# Reading a nanobody interface on O-GlcNAcase BT_4395

The target is the GH84 domain of BT_4395, an O-GlcNAcase from Bacteroides thetaiotaomicron. The site is made mostly of loops and helices, with polar and charged side chains surrounding a few nonpolar ones.

Target sequence: RYRGVVEGFYGTPWSHQARLSQLKFYGKNKMNTYIYGPKDDPYHSAPNWRLPYPDKEAAQLQELVAVANENEVDFVWAIHPGQDIKWNKEDRDLLLAKFEKMYQLGVRSFAVFFDDISGEGTNPQKQAELLNYIDEKFAQVKPDINQLVMCPTEYNKSWSNPNGNYLTTLGDKLNPSIQIMWTGDRVISDITRDGISWINERIKRPAYIWWNFPVSDYVRDHLLLGPVYGNDTTIAKEMSGFVTNPMEHAESSKIAIYSVASYAWNPA

Starting binder, a 116-residue nanobody: QLQLVESGGGLVQAGGSLRLSCTASGSTVKMGWFRQGPGKEREFVAVIIIDIDLTYYVDSVKGRFTISRDNAKNTLYLQMNSLKSEDTAVYYCAAKRRFYDPEVYWGKGTRVTVSS

Folding the sequences together gives this model.
């Protein structure tokens, strides 16, 4: 259903002009989703996820959303609160206030990322309660909101606790309308039928794939143009979405992103 | 573009029941009911996400209202039971054609009046 790109890497975020170029490129290549979540944006992550964007950055985001809409790309704005979120009414309300500000800028799809954190924010029951509250009080009551997505703390098999119940707690407790992201067996991983079956069984829904394409590692020396998930094109039916996370070199990333779009969209 | 036609509004005594219908002229992925009472802003009542048959309701109508759909007829229903005077409003049907489409389509509304 959803296919596109997540800007979810560490390091220098893409420039405004690069993002405008990317969104137009996605439209021409029938990608329908862009997830804004650059780790080094201070208004995406702790502690300033609580604050509205300054006027200049807000105006730039508003322009990106307008261009995304013109190109039939769903612009998903992500928040990364888990490192310092307190499980109380104040932080819950601040998060909703931030989403309302982003809605006022034109954003109609939202994500909450709990990757790469430690401490109290990693609790799966509390994560599910927060996401369900957002779903019921914000996402479902506004008729033009489309996606609500979460990235789990245990987002690949090698990092999951085999003695814990994190993934099954999410599968059991999250409202079924909420998408759960997954990177595969490892952080950088091929997507296989066995791997998809393993995660879908635990989260009780088709996984929303976050594929970490190592563009800066491979593209600097050579281009990767091959299939993303080998010859088994039926795997696409077992996932709710597929987004690739390229690297800081936005123009070099277009070749790799084009290869992903061509394969995921014309599998035969 | 997508056309939505509501019907089924009318006058009903408190405690009574009424069934609203909304027929869509084409395919939809999400449909819902909103209402606007006298002097109030339009508010959410209920929604159905069609492909997974998942429904949500505002708290004030849970247990009293039921949203449903007939896929063969492209028709959305709202069954309203145990009606209260505060349910008096114009009820609007809303729909989305595609998940990644920013447009929401609205019907013209159907009036429900609950007499005490």
């Amino acid at each position: 259903r959803y296919r596109g790109v997540v800007e979810g890497f560490y390091g220098t975020p893409w420039s405004h002009q690069a993002r405008l170029s990317q969104l137009k490129f996605y439209g021409k290549n029938k990608m329908n989703t862009y997830i804004y979540g650059p780790k080094d944006d201070p208004y995406h992550s702790a502690p300033n996820w609580r604050l509205p964007y300054p006027d200049k950055e807000a105006a730039q985001l508003q322009e990106l959303v307008a261009v995304a809409n013109e190109n039939e790309v769903d612009f998903v704005w992500a928040i990364h609160p888990g490192q310092d979120i307190k499980w109380n009414k104040e932080d819950r309300d601040l998060l909703l206030a931030k989403f309302e500000k982003m809605y006022q800028l034109g954003v109609r799809s939202f994500a909450v990322f709990f990757d790469d954190i430690s401490g109290e924010g990693t609790n799966p029951q509390k994560q599910a309660e927060l996401l369900n509250y957002i779903d019921e009080k914000f996402a479902q009551v506004k008729p033009d909101i489309n996606q609500l997505v979460m990235c789990p703390t245990e987002y690949n098999k090698s990092w999951s606790n085999p003695n814990g119940n994190y993934l099954t707690t999410l599968g059991d407790k999250l409202n079924p309308s909420i998408q759960i992201m997954w990177t595969g067996d490892r952080v950088i991983s091929d997507i296989t039928r066995d791997g998809i079956s393993w995660i879908n069984e635990r989260i009780k829904r088709p996984a929303y794939i976050w594929w970490n394409f190592p563009v800066s590692d491979y593209v600097r020396d050579h281009l990767l143009l091959g299939p993303v998930y080998g010859n088994d094109t039926t795997i696409a039916k077992e996932m709710s979405g597929f987004v690739t996370n390229p690297m800081e070199h936005a123009e070099s990333s277009k070749i790799a992103i084009y290869s992903v779009a061509s394969y995921a969209w014309n599998p035969a | 573009q997508l056309q939505l036609v509501e019907s089924g509004g009318g006058l009903v005594q408190a405690g009574g029941s009424l069934r609203l219908s909304c027929t869509a002229s084409g395919s939809t992925v999400k449909m819902g009911w909103f209402r606007q009472g006298p002097g109030k802003e339009r508010e959410f009542v209920a929604v159905i996400i069609i492909d997974i048959d998942l429904t949500y309701y505002v708290d004030s109508v849970k247990g009293r209202f039921t949203i449903s759909r007939d896929n063969a007829k492209n028709t959305l229903y709202l069954q309203m039971n145990s009606l209260k005077s505060e349910d008096t409003a114009v009820y609007y049907c809303a729909a989305k054609r595609r998940f990644y489409d920013p447009e929401v389509y609205w019907g013209k509304g159907t009036r429900v009046t609950v007499s005490s």

Numbering runs sequentially along each chain and follows no antibody scheme. At the start, the binder's Phe34, Phe44 and Trp106 cover the target's Val141 and Pro143, while its three variable loops, the CDRs, reach the surrounding surface. Each trial mutates the parent sequence, meaning the best design so far. However plausible they look, the structures and binding effects here are all computed, and none is measured.

## Trial 1: Tyr56Arg

Would you expect Tyr56Arg to destabilise the binder–target complex?

Prediction: Yes, the complex is likely to be greatly destabilised.

At the edge of CDR2, Tyr56 hydrogen-bonds to the target's Asp135 and Ser177 and rests against Glu136 and Gln140. Arginine might seem suited to these acidic neighbours, but the variant has no reliably modelled position on the target. Charge apparently cannot replace the ring and its hydroxyl.

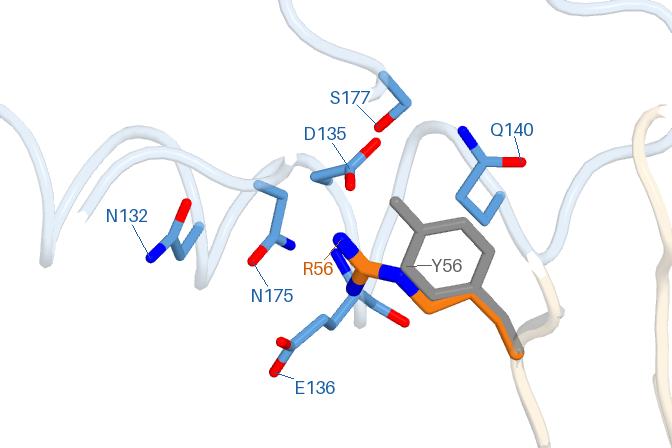
Tyr56Arg is overlaid on the parent's pose, with the old side chain gray, the new one orange, and target residues including Asp135, Glu136 and Ser177 blue. Throughout, dashed lines are the polar contacts of just the one model drawn; some don't hold up in repeat predictions, and the text doesn't count them.

## Trial 2: Lys30Trp

Does the Lys30Trp variant bind more tightly or more loosely than the parent sequence?

Prediction: Far more loosely, unfortunately.

Lys30, in CDR1, hydrogen-bonds to the target's Gln140 and the backbone of Ile145. Tryptophan replaces a slender, flexible donor with a bulky ring that probably cannot serve those partners, and no convincing complex emerges.

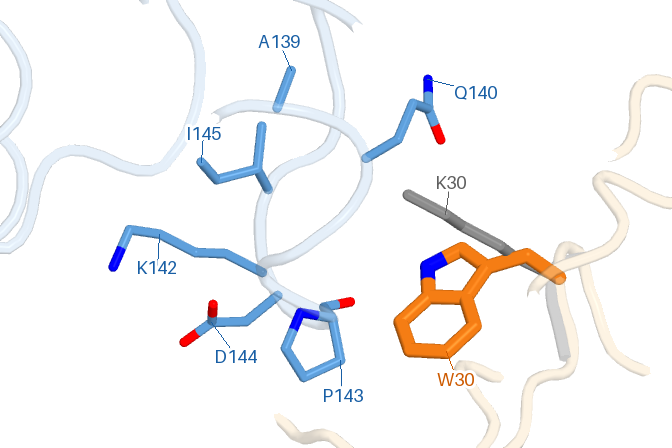
Lys30Trp is overlaid on the parent's pose near target Gln140 and Ile145.

## Trial 3: Ile52Gln

Can you tell whether Ile52Gln damages the interface?

Prediction: Yes, binding likely suffers badly.

Ile52 in CDR2 only grazes the target's Ser177, yet with glutamine the binder's placement becomes uncertain. So faint a contact does not explain the loss; perhaps isoleucine helps to shape the loop.

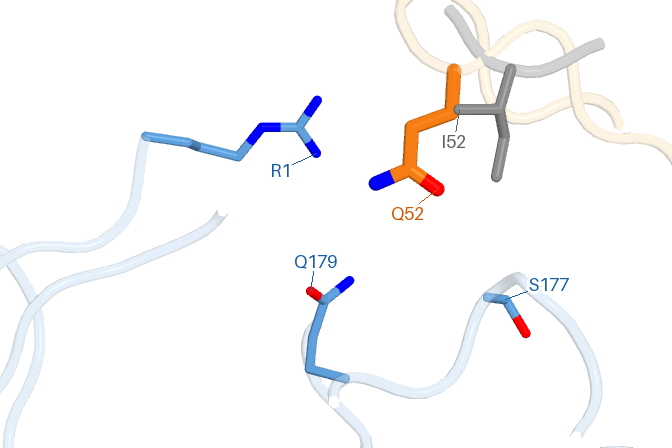
Ile52Gln is shown with target Arg1, Ser177 and Gln179.

## Trial 4: Asp51Trp

Does Asp51Trp weaken the interaction between binder and target?

Prediction: Yes, the modelled interaction weakens sharply.

Asp51 in CDR2 forms a salt bridge with the target's Arg1. Tryptophan removes the negative charge and adds considerable bulk. Either could be responsible, as there is no dependable structure of the variant complex to distinguish them.

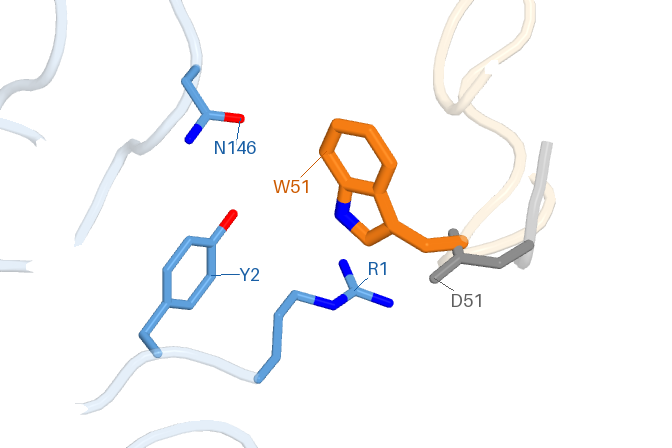
Asp51Trp is overlaid on the parent's pose beside target Arg1, Tyr2 and Asn146.

## Trial 5: Asp51Pro

Would you expect Asp51Pro to destabilise the complex?

Prediction: Yes, it is likely far less stable.

Proline is compact, but it too gives up the salt bridge to target Arg1 and leaves the binding geometry unresolved. It may also strain the loop, although the simplest reading of both substitutions is that the carboxylate matters.

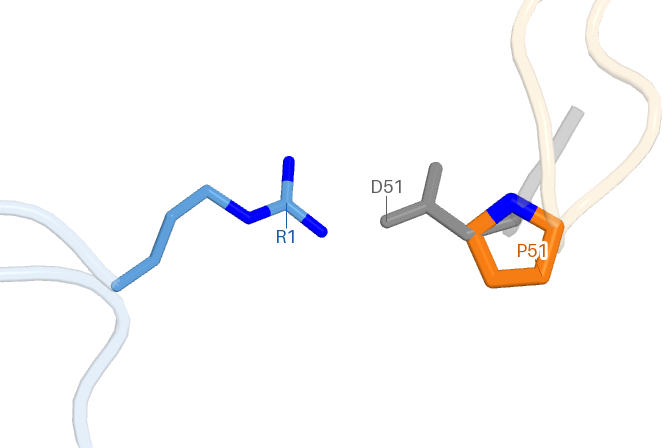
Asp51Pro is overlaid on the parent's pose next to target Arg1.

## Trial 6: Lys96Gln

Would you say the Lys96Gln variant binds more tightly or more loosely than the parent sequence?

Prediction: It is expected to bind much more loosely.

Lys96, early in CDR3, only brushes the target's Pro143 and Asp144, yet the glutamine variant cannot be placed with confidence. Those contacts leave the result unexplained, though lysine's reach or its positive charge near Asp144 may help.

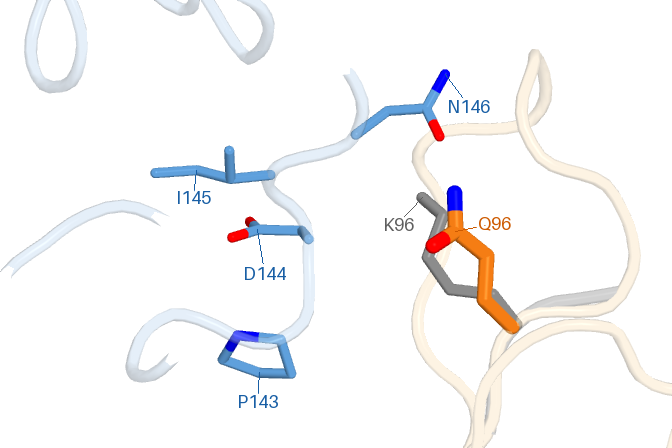
Lys96Gln is overlaid on the parent's pose along target Pro143 to Asn146.

## Trial 7: Tyr56Gln

Can you tell whether Tyr56Gln damages the interface?

Prediction: Yes, binding likely suffers severely.

Glutamine can form hydrogen bonds, but it is shorter than tyrosine and has no ring. It probably cannot both reach the target's Asp135 and Ser177 and cover Glu136 and Gln140. No well-defined complex results.

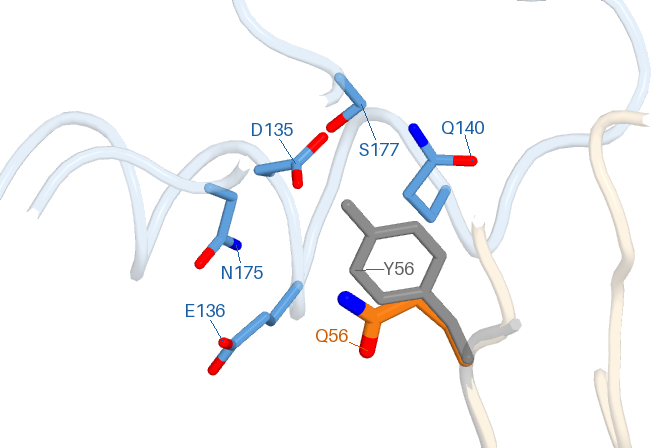
Tyr56Gln is overlaid on the parent's pose among target Asp135, Glu136, Gln140 and Ser177.

## Trial 8: Val104Ile

Does Val104Ile weaken the interaction?

Prediction: Yes, the computed interaction is far weaker.

Val104 in CDR3 sits against the target's Pro143 and Asp144. Isoleucine adds just one carbon, yet the variant finds no clear seat on the target. This suggests a snug fit, where even a conservative mutation can be costly.

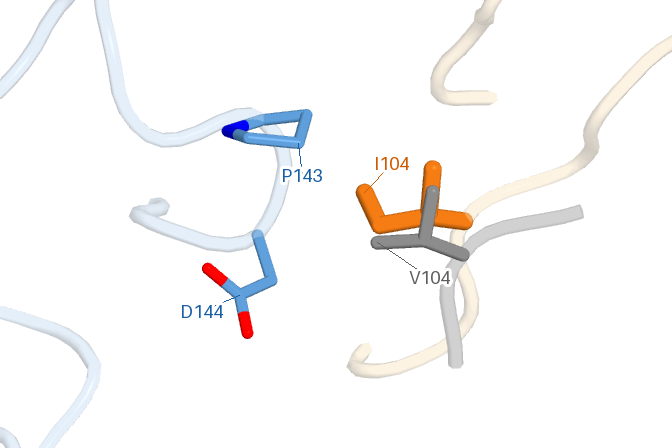
Val104Ile is shown with target Pro143 and Asp144.

## Trial 9: Pro102Asn

Would you expect Pro102Asn to destabilise the complex?

Prediction: No, the complex is likely to be greatly stabilised.

Pro102 in CDR3 simply leans on the target's Asn69. Asparagine hydrogen-bonds to both Asn69 and Asn146 and lies against Arg108, so an amide that can donate and accept seems better matched to this polar patch. Elsewhere, binder Ile52 gains contact with target Pro176, while binder Phe99 loses its backbone hydrogen bond to Asn146. Pro102Asn joins the parent sequence.

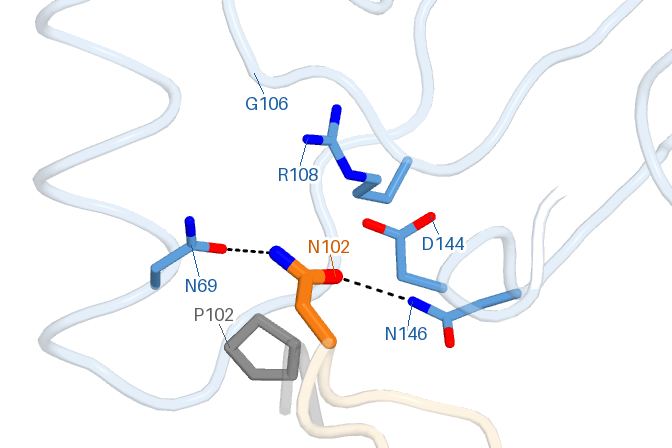
Pro102Asn is shown among target Asn69, Arg108 and Asn146.

## Trial 10: Tyr56Arg

With Asn102 in place, does a Tyr56Arg variant bind more tightly or more loosely than the parent sequence?

Prediction: Far more loosely, as modelled.

In this parent, Tyr56 still hydrogen-bonds to the target's Asp135 and Ser177, and it lies across Asp135, Glu136 and Gln140. Arginine again yields no trustworthy arrangement, so the gain in CDR3 does not appear to make the tyrosine dispensable.

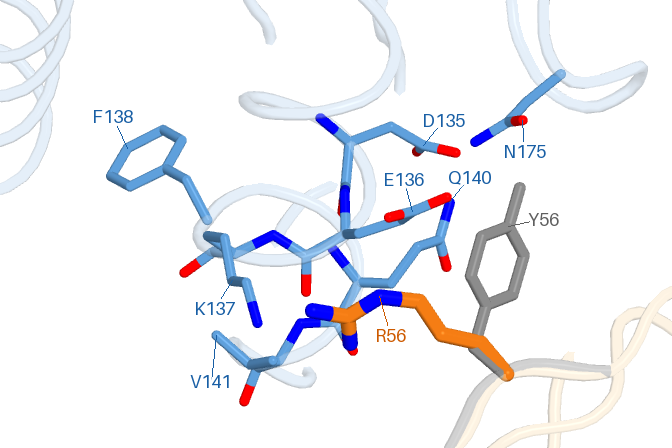
Tyr56Arg is overlaid on the parent's pose near target Asp135, Glu136 and Gln140.

## Trial 11: Lys30Val

Can you tell whether Lys30Val damages the interface?

Prediction: Yes, binding likely suffers heavily.

The parent's Lys30 retains its hydrogen bond to target Gln140. Valine's short, nonpolar side chain cannot make that bond, and the binder's orientation becomes doubtful. Since large and small replacements both fare poorly, the lysine's amino group may be what counts.

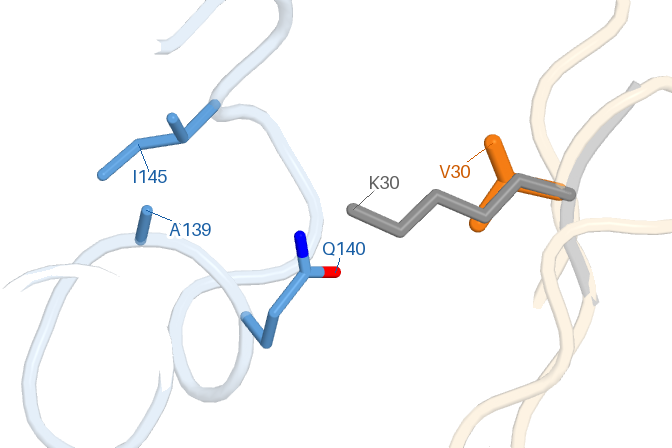
Lys30Val is overlaid on the parent's pose beside target Ala139, Gln140 and Ile145.

## Trial 12: Asp101Glu

Does Asp101Glu weaken the interaction?

Prediction: No, the modelled interaction is essentially unaffected.

Asp101 in CDR3 hydrogen-bonds through its backbone to the target's Asn146. Glutamate keeps the charge on a longer side chain and only skims Asn146, which suggests that the bond contributes little. The parent sequence stays as it is.

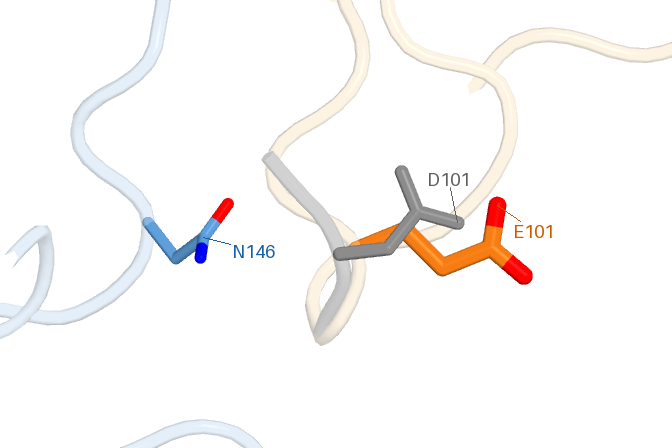
Asp101Glu is shown beside target Asn146.

## Trial 13: Tyr100Lys

Would you expect Tyr100Lys to destabilise the complex?

Prediction: Yes, it is likely to be strongly destabilised.

Tyr100 in CDR3 rests on the target's Asn32. Lysine makes only glancing contact with target Tyr2, Asn32 and Asn146, and forms no salt bridge with nearby Glu72 or Asp74. The broad ring probably supplies packing that a flexible chain cannot.

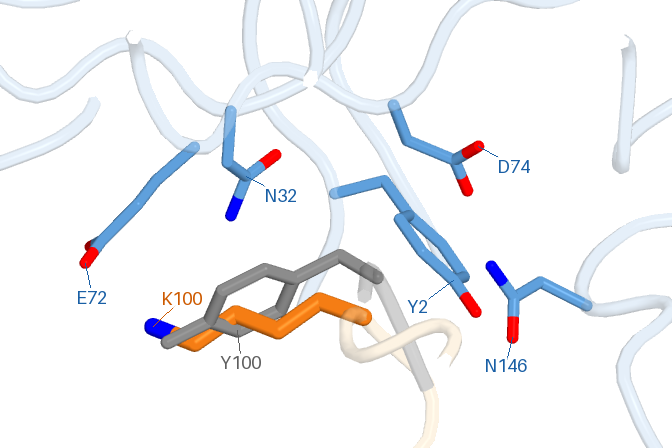
Tyr100Lys is shown with target Tyr2, Asn32, Glu72, Asp74 and Asn146.

## Trial 14: Asp101Ser

Does the Asp101Ser variant bind more tightly or more loosely than the parent sequence?

Prediction: It is expected to bind more tightly.

Like glutamate, serine trades the backbone hydrogen bond to target Asn146 for a marginal contact, so the contacts do not account for the gain. A small, neutral residue may simply suit this loop better than either acid. Asp101Ser is carried forward with Pro102Asn.

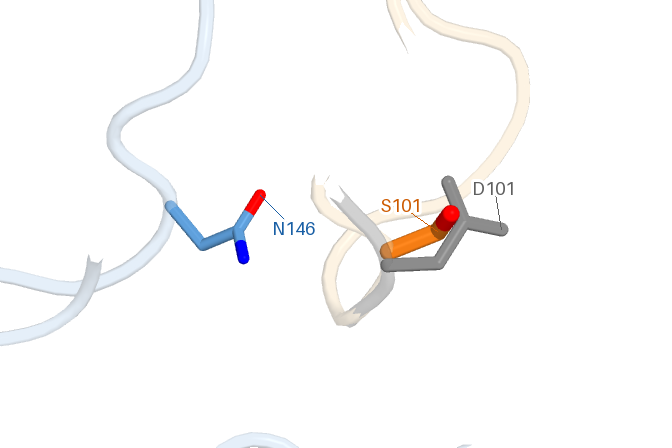
Asp101Ser is shown beside target Asn146.

## Trial 15: Leu54Val

Can you tell whether Leu54Val damages the interface?

Prediction: No, it likely benefits binding.

Leu54 in CDR2 touches the target's Pro176 and Ser177, whereas valine keeps only the contact with Pro176. Reduced contact does not itself explain an improvement. Possibly the shorter, less flexible side chain fits the proline ring more easily. Leu54Val enters the parent sequence.

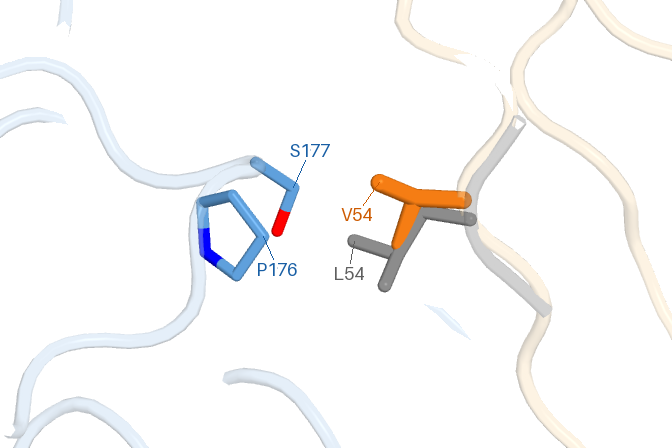
Leu54Val is shown with target Pro176 and Ser177.

## Trial 16: Lys96His

Does Lys96His weaken the interaction?

Prediction: Yes, the computed interaction weakens.

In this parent, Lys96 hydrogen-bonds to the target's Asn146. Histidine keeps that bond, adds one to the backbone of Pro143 and presses against Asp144, but binder Asn102 loses its own bond to Asn146. That loss may outweigh the additions, and histidine, like glutamine earlier, lacks lysine's reach and dependable charge. Lys96 stays.

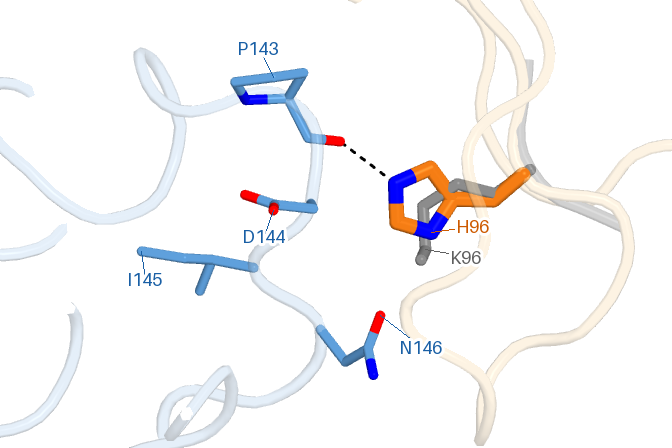
Lys96His is shown along target Pro143 to Asn146.

## What this target wants from a binder

The best design is Leu54Val+Asp101Ser+Pro102Asn, predicted to bind far better than the start through a confidently modelled interface.

Final sequence: QLQLVESGGGLVQAGGSLRLSCTASGSTVKMGWFRQGPGKEREFVAVIIIDIDVTYYVDSVKGRFTISRDNAKNTLYLQMNSLKSEDTAVYYCAAKRRFYSNEVYWGKGTRVTVSS

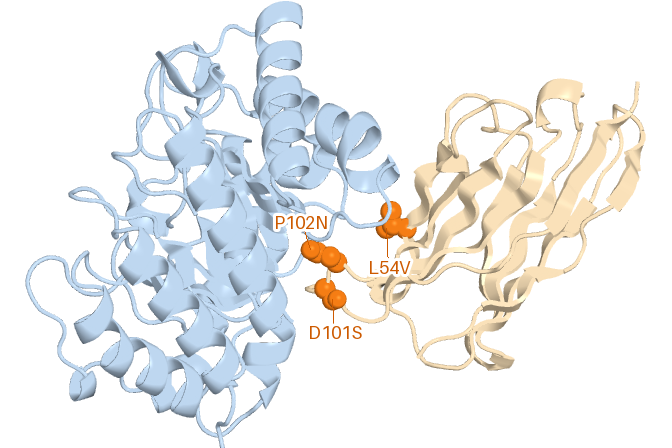
The whole final complex shows the target in pale blue and the binder in pale orange, with the side chains of Leu54Val+Asp101Ser+Pro102Asn as orange spheres.

The predictions favor nonpolar cover for the target's Val141 and Pro143, supplied by the binder's Phe34, Phe44, Val104 and Trp106. Of these, only Val104 is varied, and it appears to have little room to grow. Other untested contacts are binder Phe99 against target Arg1 and Tyr2, and salt bridges from binder Asp59 and Arg98 to target Lys137 and Glu72, respectively.

Around that patch, they favor closely matched polar groups on the binder: lysine at 30 for the target's Gln140, aspartate at 51 for Arg1, tyrosine at 56 for Asp135 and Ser177, lysine at 96 for Asn146, and asparagine at 102 to bridge Asn69 and Asn146. They also prefer tyrosine at 100 against Asn32, valine at 54 against Pro176 and, for less clear reasons, isoleucine at 52 and serine at 101.

They disfavor exchanging the interface tyrosines for flexible polar or charged chains, removing the charges at binder positions 30, 51 and 96, enlarging Val104, and adding contacts at the expense of Asn102's hydrogen bonds.